The target is the copper amine oxidase-like N-terminal domain-containing protein.

Target sequence: MTIEKFRRISLFALTSVLLAASLIWQGEQAAANEAEGYYVNVGGTHIKDVHVRKGKAYVPLKSLADAMGYEISYTLQEELDNFHQYDLKAASGPPVSVWGNDSWGYTIVRRATQEMSVNDIDIYKPARLCAEESDHCKLDKSKYDGPLFIKNTLYVPVRDMAKALNLKLTMTKTPKGRSIQLSLH

Starting minibinder sequence: MEEYTIRELAKLVKEAKDLIEAGYNPESDEFAQFVIERLEYLKENAKTPKEKEIAEFLLDLLKAIIKNN

This is the structural model for those sequences.
Amino acid sequence: MTIEKFRRISLFALTSVLLAASLIWQGEQAAANEAEGYYVNVGGTHIKDVHVRKGKAYVPLKSLADAMGYEISYTLQEELDNFHQYDLKAASGPPVSVWGNDSWGYTIVRRATQEMSVNDIDIYKPARLCAEESDHCKLDKSKYDGPLFIKNTLYVPVRDMAKALNLKLTMTKTPKGRSIQLSLH
Amino acid sequence: MEEYTIRELAKLVKEAKDLIEAGYNPESDEFAQFVIERLEYLKENAKTPKEKEIAEFLLDLLKAIIKNN
């Protein structure tokens, strides 16, 4: 109970994410997930390089940018403890950047809002696990669900990036899995 | 007001982050406020567009860290 901290709202968020994996479906979880294949179409381009992790579909950031016609650039910010900075620019739409480094253990998606003086920042970080009798804490990456590198390619969660880029996302269930479509509004 | 370099401010933001995430809230508020004031100064007095961009990024990040904890 103490760990919950009366987080019935957090349980709602957890149950929202795990609705299909609730207690009701736990005995049938293997059958529920086996048939799902992801088809990802971005701006009319089929992106075949898809990873599914922790219930999220991931695509290479560059593939997403190319498919939407975004200009992508990379900067190593040596003065900021070697933060890697990826900038996305479109002819129309908010500028978006993805930042991260290993030293901080953070990945950040930063986007402009309609109000120029306010930038929305999404922070993705591992949980911290602290020993009861020690000030030492360990990072728990088991629940990390943000941008990540796989074989030197930066993969980003499609739904999160659609929101950040102000794209229309349509997801439908199909006989073979799920169809995800990203487009301009 | 004493000027801090981007590199120094990045280290201070990381220190504030570590304290806040370790649950050291009352004292981290005072330290975090100190770092915010220095970042705001650098943002307003930046000598290059790069320095201003970095100051804005660090400021937004620290404020988001505080809000999320």

All structures and outcomes here are computed predictions, and none has been confirmed by experiment.

## Step 1: A10S/G23K/Y24P

In this model, A10S/G23K/Y24P appears to improve binding over the starting design, and the variant becomes the current lead. In helix 1, S10 keeps alanine's contact with target L80 and adds a hydrogen bond to the backbone of target E79. The binder's loop positions 23 and 24 make no steady contact before or after. The new bond may help, but no mutation can be credited alone.

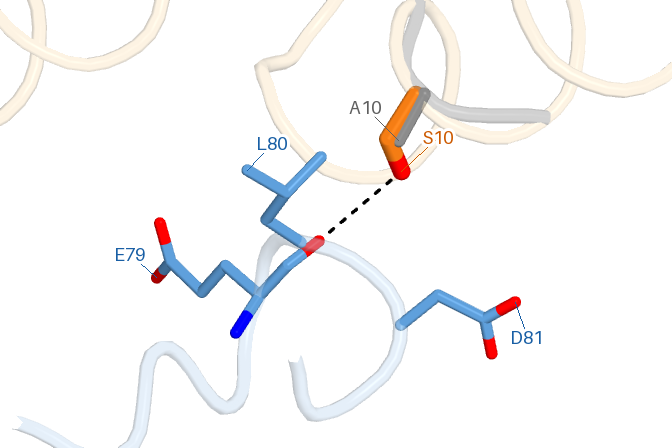
A10S near target E79, L80 and D81, with the old binder overlaid on the new pose (old side chain gray, new orange, target residues blue). Only one of the repeated predictions is pictured each time, with dashes for its possible hydrogen bonds; the description keeps to bonds found in a majority of the models.

## Step 2: K50L

For the K50L variant, predicted affinity falls sharply relative to the current lead. K50, in helix 3, only grazes target Q77, yet with leucine the binder cannot be placed confidently. So faint a contact does not explain the loss.

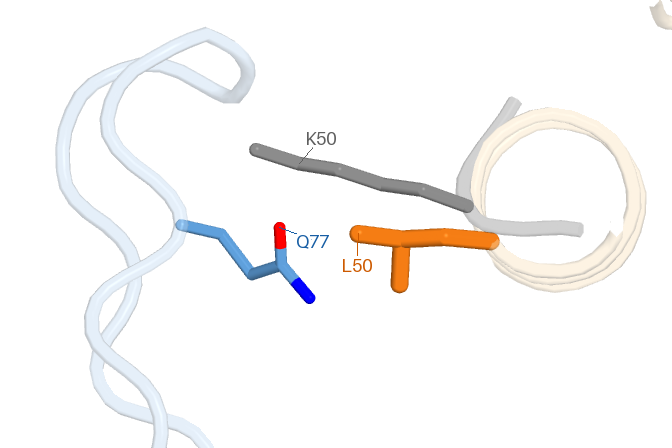
K50L near target Q77, with the variant overlaid on the earlier pose.

## Step 3: F31L

The modelled interaction of the F31L variant keeps roughly the strength of the current lead, which stays in place. This helix 2 position loses its contact with target F6, and contacts with target I3 and I9 also vanish, suggesting that this patch contributes little.

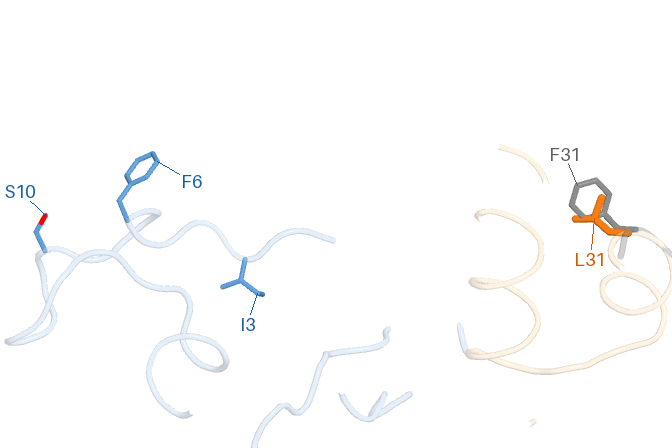
F31L with target I3, F6 and S10.

## Step 4: F57M

With F57M on the binder, predicted affinity about matches the current lead, and the mutation is not kept. In helix 3, F57 lies against target L80, W99, I108 and R110. Methionine, also hydrophobic, retains all but I108, while the pose shifts and binder D60 gains a hydrogen bond to target N119.

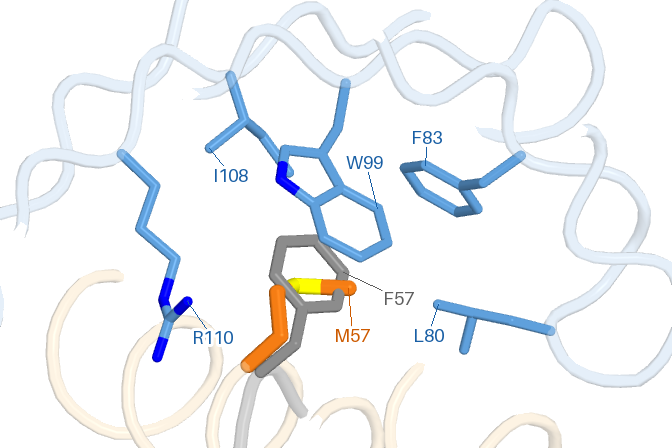
F57M among target L80, F83, W99, I108 and R110.

## Step 5: I54Q

I54Q is expected to strengthen the complex and is carried forward. In helix 3, isoleucine rests against target Q77 and L80. Glutamine still meets L80 and hydrogen-bonds to target Q77 and E79, so an amide seems better suited to this partly polar site. Binder F57 and L61 also gain contact with target F83, although binder S10 loses its hydrogen bond.

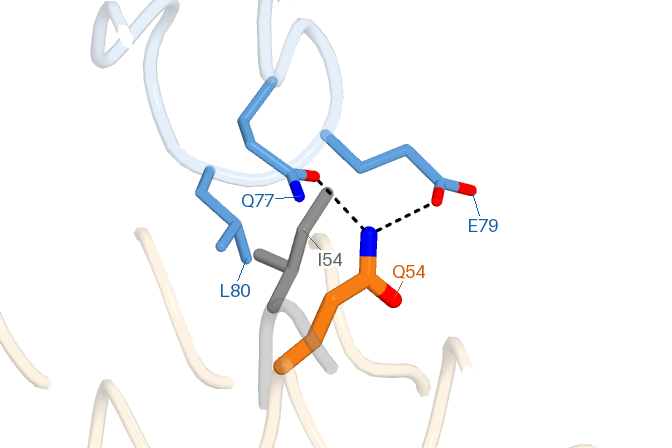
I54Q beside target Q77, E79 and L80.

## Step 6: E56S

The predicted consequence of E56S for complex formation is a gain, and it joins the current lead. The helix 3 glutamate hardly engages target R110 despite their opposite charges, whereas serine hydrogen-bonds to it. Farther away, binder A22 and K23 form hydrogen bonds to the backbones of target C137 and S134, while binder E21 gains target L139 and loses its salt bridge to target K125. The benefit may therefore be partly indirect.

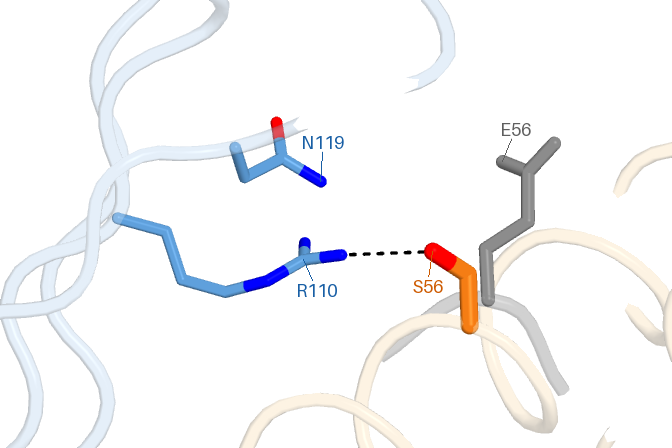
E56S beside target R110 and N119.

## Step 7: S10K

In this model, S10K appears to leave the binder far worse at binding. Lysine keeps the contact with target L80 and adds a salt bridge to target D81, but binder I6 loses L80, and binder E21 no longer nestles against target Y106 and L139. The long side chain may unsettle helix 1 at a cost that the salt bridge cannot repay.

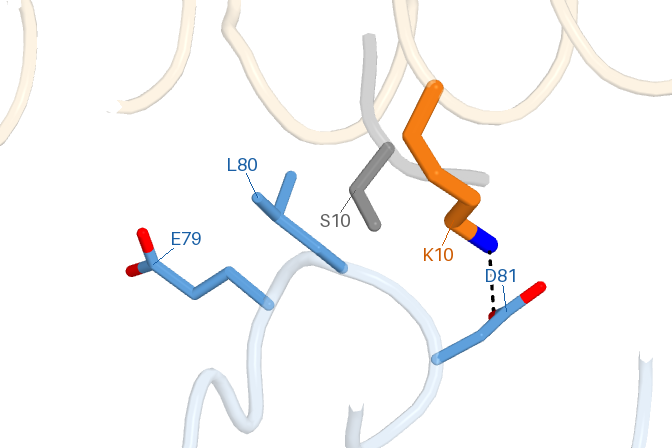
S10K beside target E79, L80 and D81.

## Step 8: K14D

For the K14D variant, computed affinity falls below that of the current lead. K14, in helix 1, pairs with target D81 and leans on target W104. Aspartate instead engages target R128 and H136 in a shifted pose, and binder K17 and E21 lose target Y106. Reversing the charge probably pushes the helix away from the acidic D81.

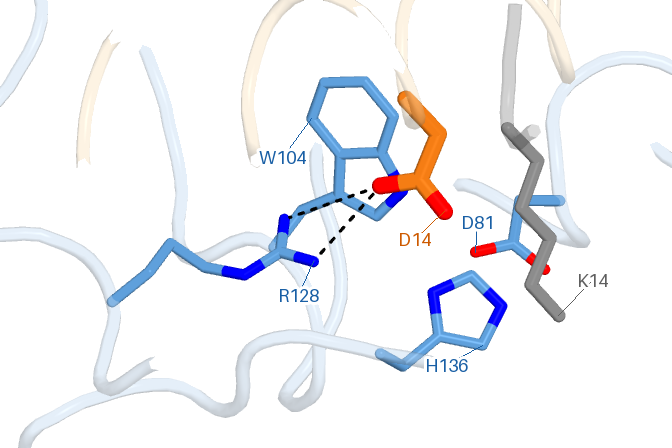
K14D with target D81, W104, R128 and H136.

## Step 9: R7K

The R7K variant is predicted to keep about the strength of the current lead and is not adopted. Arginine in helix 1 forms a salt bridge with target E79, which lysine scarcely reaches. That bridge appears dispensable.

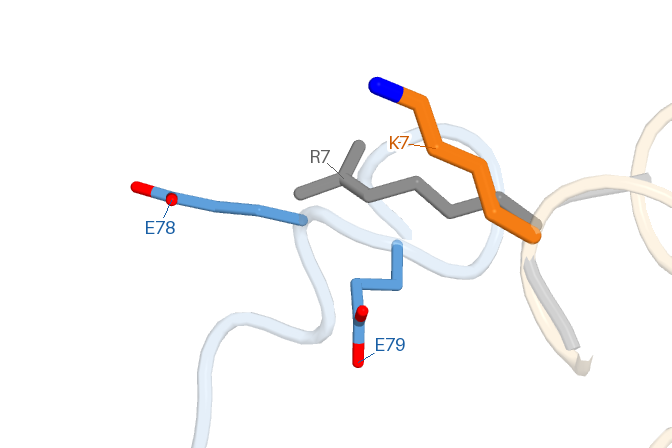
R7K beside target E78 and E79.

## Step 10: I6R/A22Y/N68Q

With I6R/A22Y/N68Q, predicted affinity is greatly decreased relative to the current lead. In helix 1, R6 keeps target E79 but loses the hydrophobic L80, and Y22 trades a backbone hydrogen bond with target C137 for contact with target H136. In helix 3, Q68 only brushes target I123 and K125, both of which N68 engages. The pose shifts, and the blame cannot be apportioned.

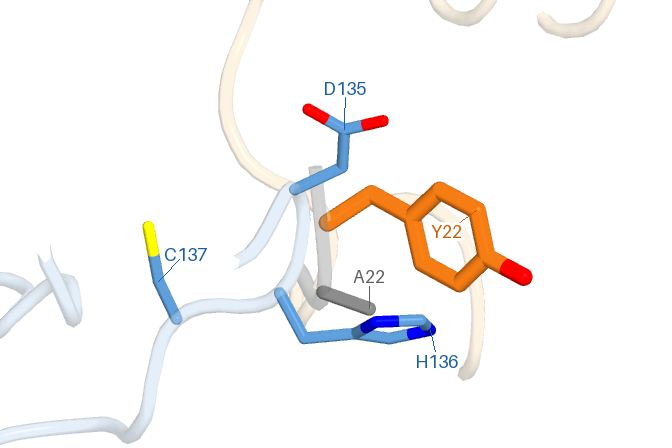
A22Y beside target D135, H136 and C137.

## Step 11: R7G/S56N/F57L

R7G/S56N/F57L is expected to weaken the complex severely. G7 gives up the salt bridge to target E79, N56 the hydrogen bond to target R110, and L57 the contact with target F83. Binder A22 and K23 also lose their bonds to the target backbone. Glycine can destabilize a helix, but any of these mutations could contribute.

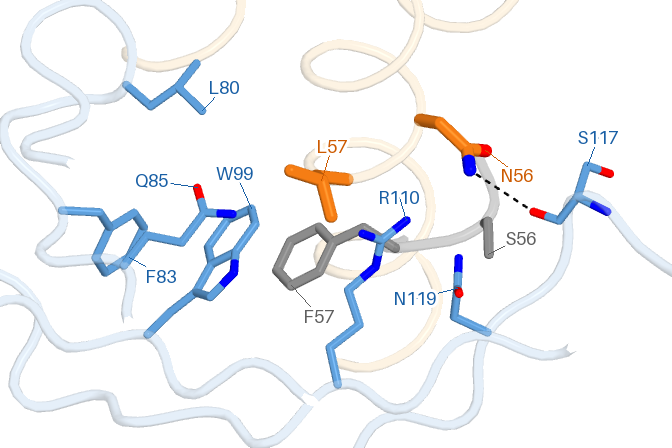
S56N/F57L among target L80, F83, Q85, W99, R110, S117 and N119.

## Step 12: F57W

For complex formation, F57W brings a predicted loss. Tryptophan keeps target F83, W99 and R110 and adds L80, yet binder I6 loses L80 and binder K14 loses its salt bridge to target D81. Since methionine is tolerated here, the larger rigid ring may be disturbing the surrounding fit.

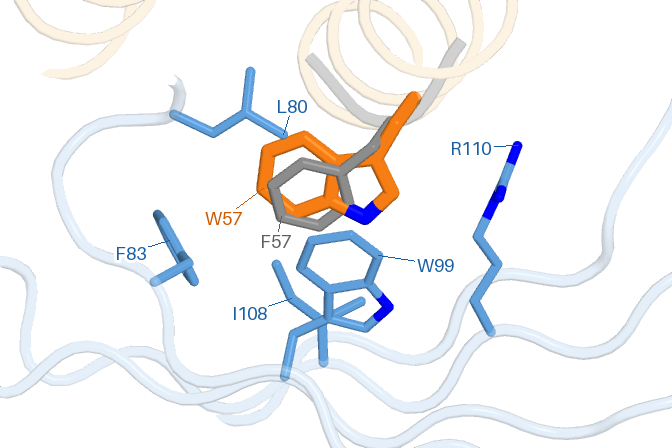
F57W among target L80, F83, W99, I108 and R110.

## Step 13: S10V

In this model, S10V appears to leave binding no better or worse, so serine stays. Valine touches target W104 as well as L80, while binder I6 loses target E79 and L80. Taken with S10K, this suggests that compactness matters more here than a hydroxyl.

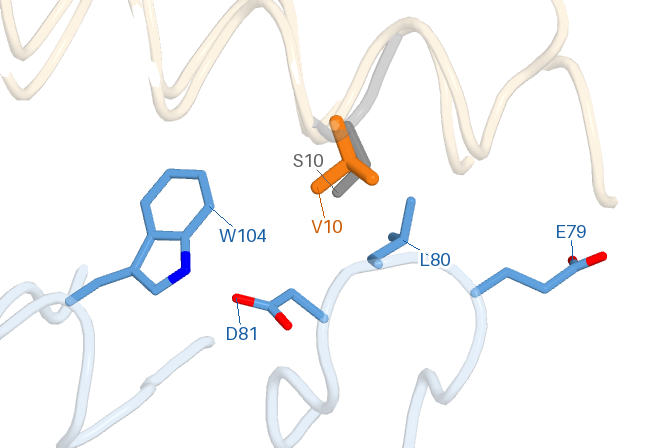
S10V with target E79, L80, D81 and W104.

## Step 14: D60S/L61F/N69W

For the D60S/L61F/N69W variant, predicted affinity drops far below the current lead. In helix 3, S60 loses the salt bridge to target R110 and bonds to the backbone of target M116 and S117. F61 keeps target W104 but exchanges F83 and I108 for T107 and Y124. The binder's terminal W69 loses the hydrogen bonds to target K125 and R128. The pose shifts, and the individual effects cannot be separated.

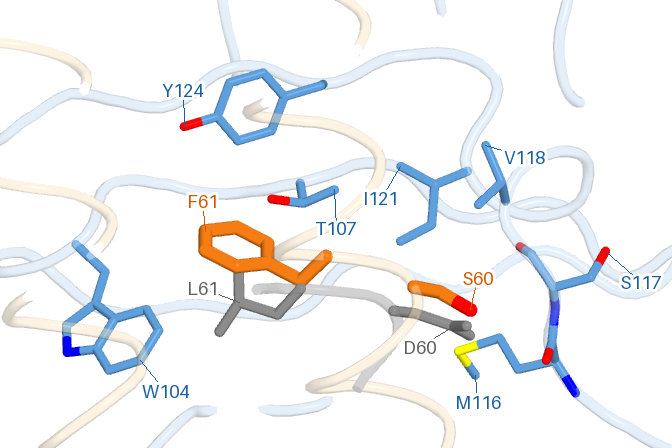
D60S/L61F with target W104, T107, M116, S117, I121 and Y124.

## Step 15: N69E

The modelled interaction of the N69E variant is about as strong as that of the current lead, which is retained. Glutamate forfeits the hydrogen bonds to target K125 and R128 and only skims the latter. Either those bonds matter little, or gains elsewhere, such as binder F57 meeting target L80, compensate.

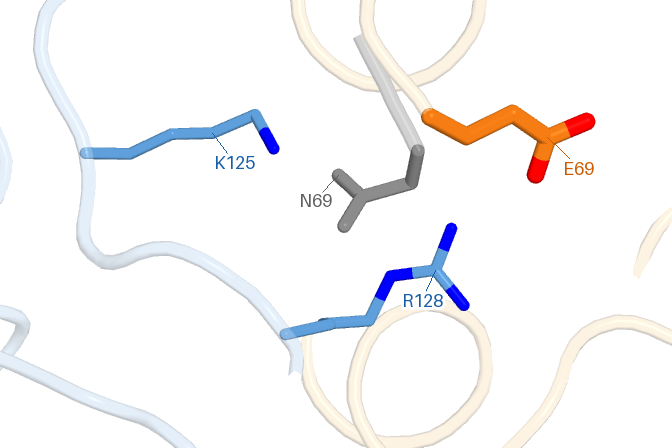
N69E near target K125 and R128.

## Step 16: K11E/K17R/L61R

With K11E/K17R/L61R, computed affinity is much lower than for the current lead. The binder adopts a different pose in which none of the new residues makes steady contact. K11, in helix 1, has none to lose, but K17 otherwise lies along target W104 and Y106, and L61 sits among target F83, W104 and I108. A charge in that hydrophobic patch is a plausible cause, though L61R is not tested alone.

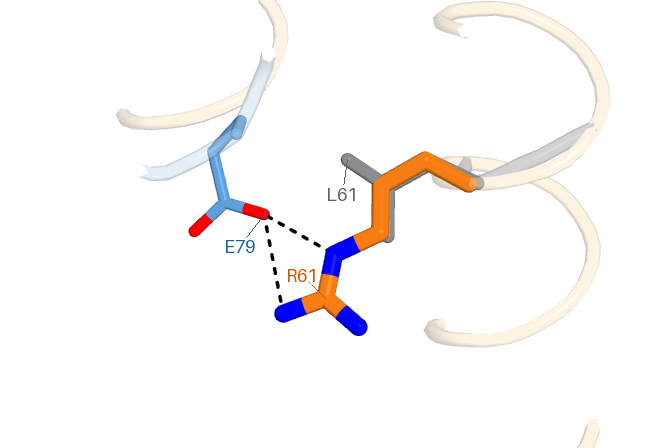
L61R and target E79, with the old binder overlaid on the new pose.

## Step 17: R7K/S56D/I66P

R7K/S56D/I66P is expected to leave the strength of the complex about unchanged and is not kept. K7 again loses the bridge to target E79, while D56 forms a salt bridge with target R110 and a hydrogen bond to target N119. Near the end of helix 3, previously unengaged position 66 gains a backbone hydrogen bond to target R128. Gains and losses may cancel.

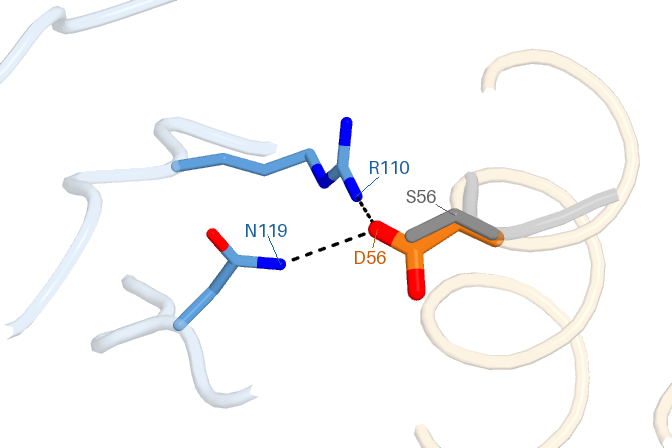
S56D beside target R110 and N119.

## Step 18: R7A/E21D/F57L

The computed effect of R7A/E21D/F57L on complex formation is a loss. A7 lacks the bridge to target E79, and L57 again misses target F83, while D21 in helix 1 still reaches target Y106 and L139. Binder K14 also loses its salt bridge to target D81. Both variants containing F57L fare worse, which makes it suspect without isolating it.

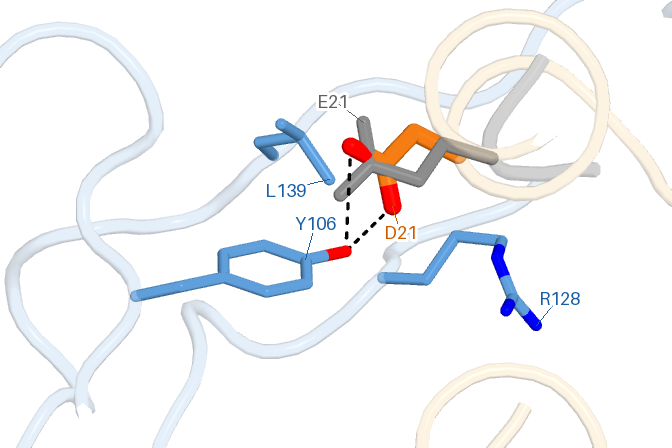
E21D with target Y106, R128 and L139.

## What the target wants

The best design carries A10S/G23K/Y24P/I54Q/E56S and is predicted to bind far better than the start, with a confidently modelled interface.

Final sequence: MEEYTIRELSKLVKEAKDLIEAKPNPESDEFAQFVIERLEYLKENAKTPKEKEQASFLLDLLKAIIKNN

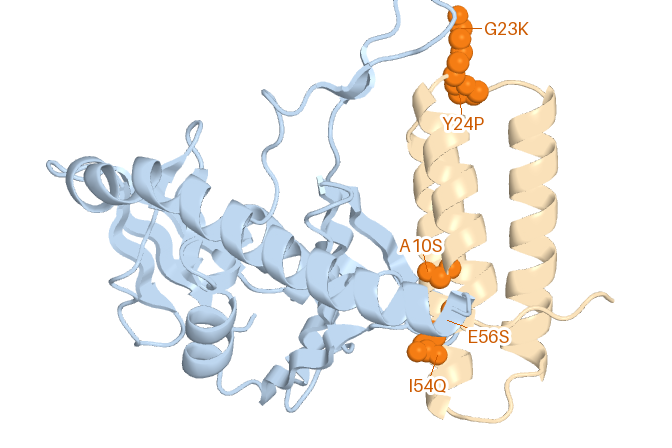
The final complex, with the target pale blue, the binder pale orange and side chains that differ from the start as orange spheres.

The predictions favor a hydrophobic center on binder helix 3, where F57, L58 and L61 cover target L80, F83, W99, W104 and I108. Position 57 accepts phenylalanine or methionine. Around this center they favor polar partners: binder Q54 for target Q77 and E79, and binder S56 and D60 for target R110.

On helix 1, they favor a compact residue at 10 beside target L80 and lysine at 14 facing target D81. The best design also keeps K17 and E21 against target Y106, and A22 and K23 bonded to the backbone of target loop 134–137. Binder positions 7, 31 and 69 tolerate the single mutations tried.

The predictions disfavor lysine at binder position 10, aspartate at 14, tryptophan at 57 and, for unclear reasons, leucine at 50. Leucine at 57 and bulky or charged residues at 61 also look risky, though only from combined mutations. An added contact is no assurance of a predicted gain when it displaces others.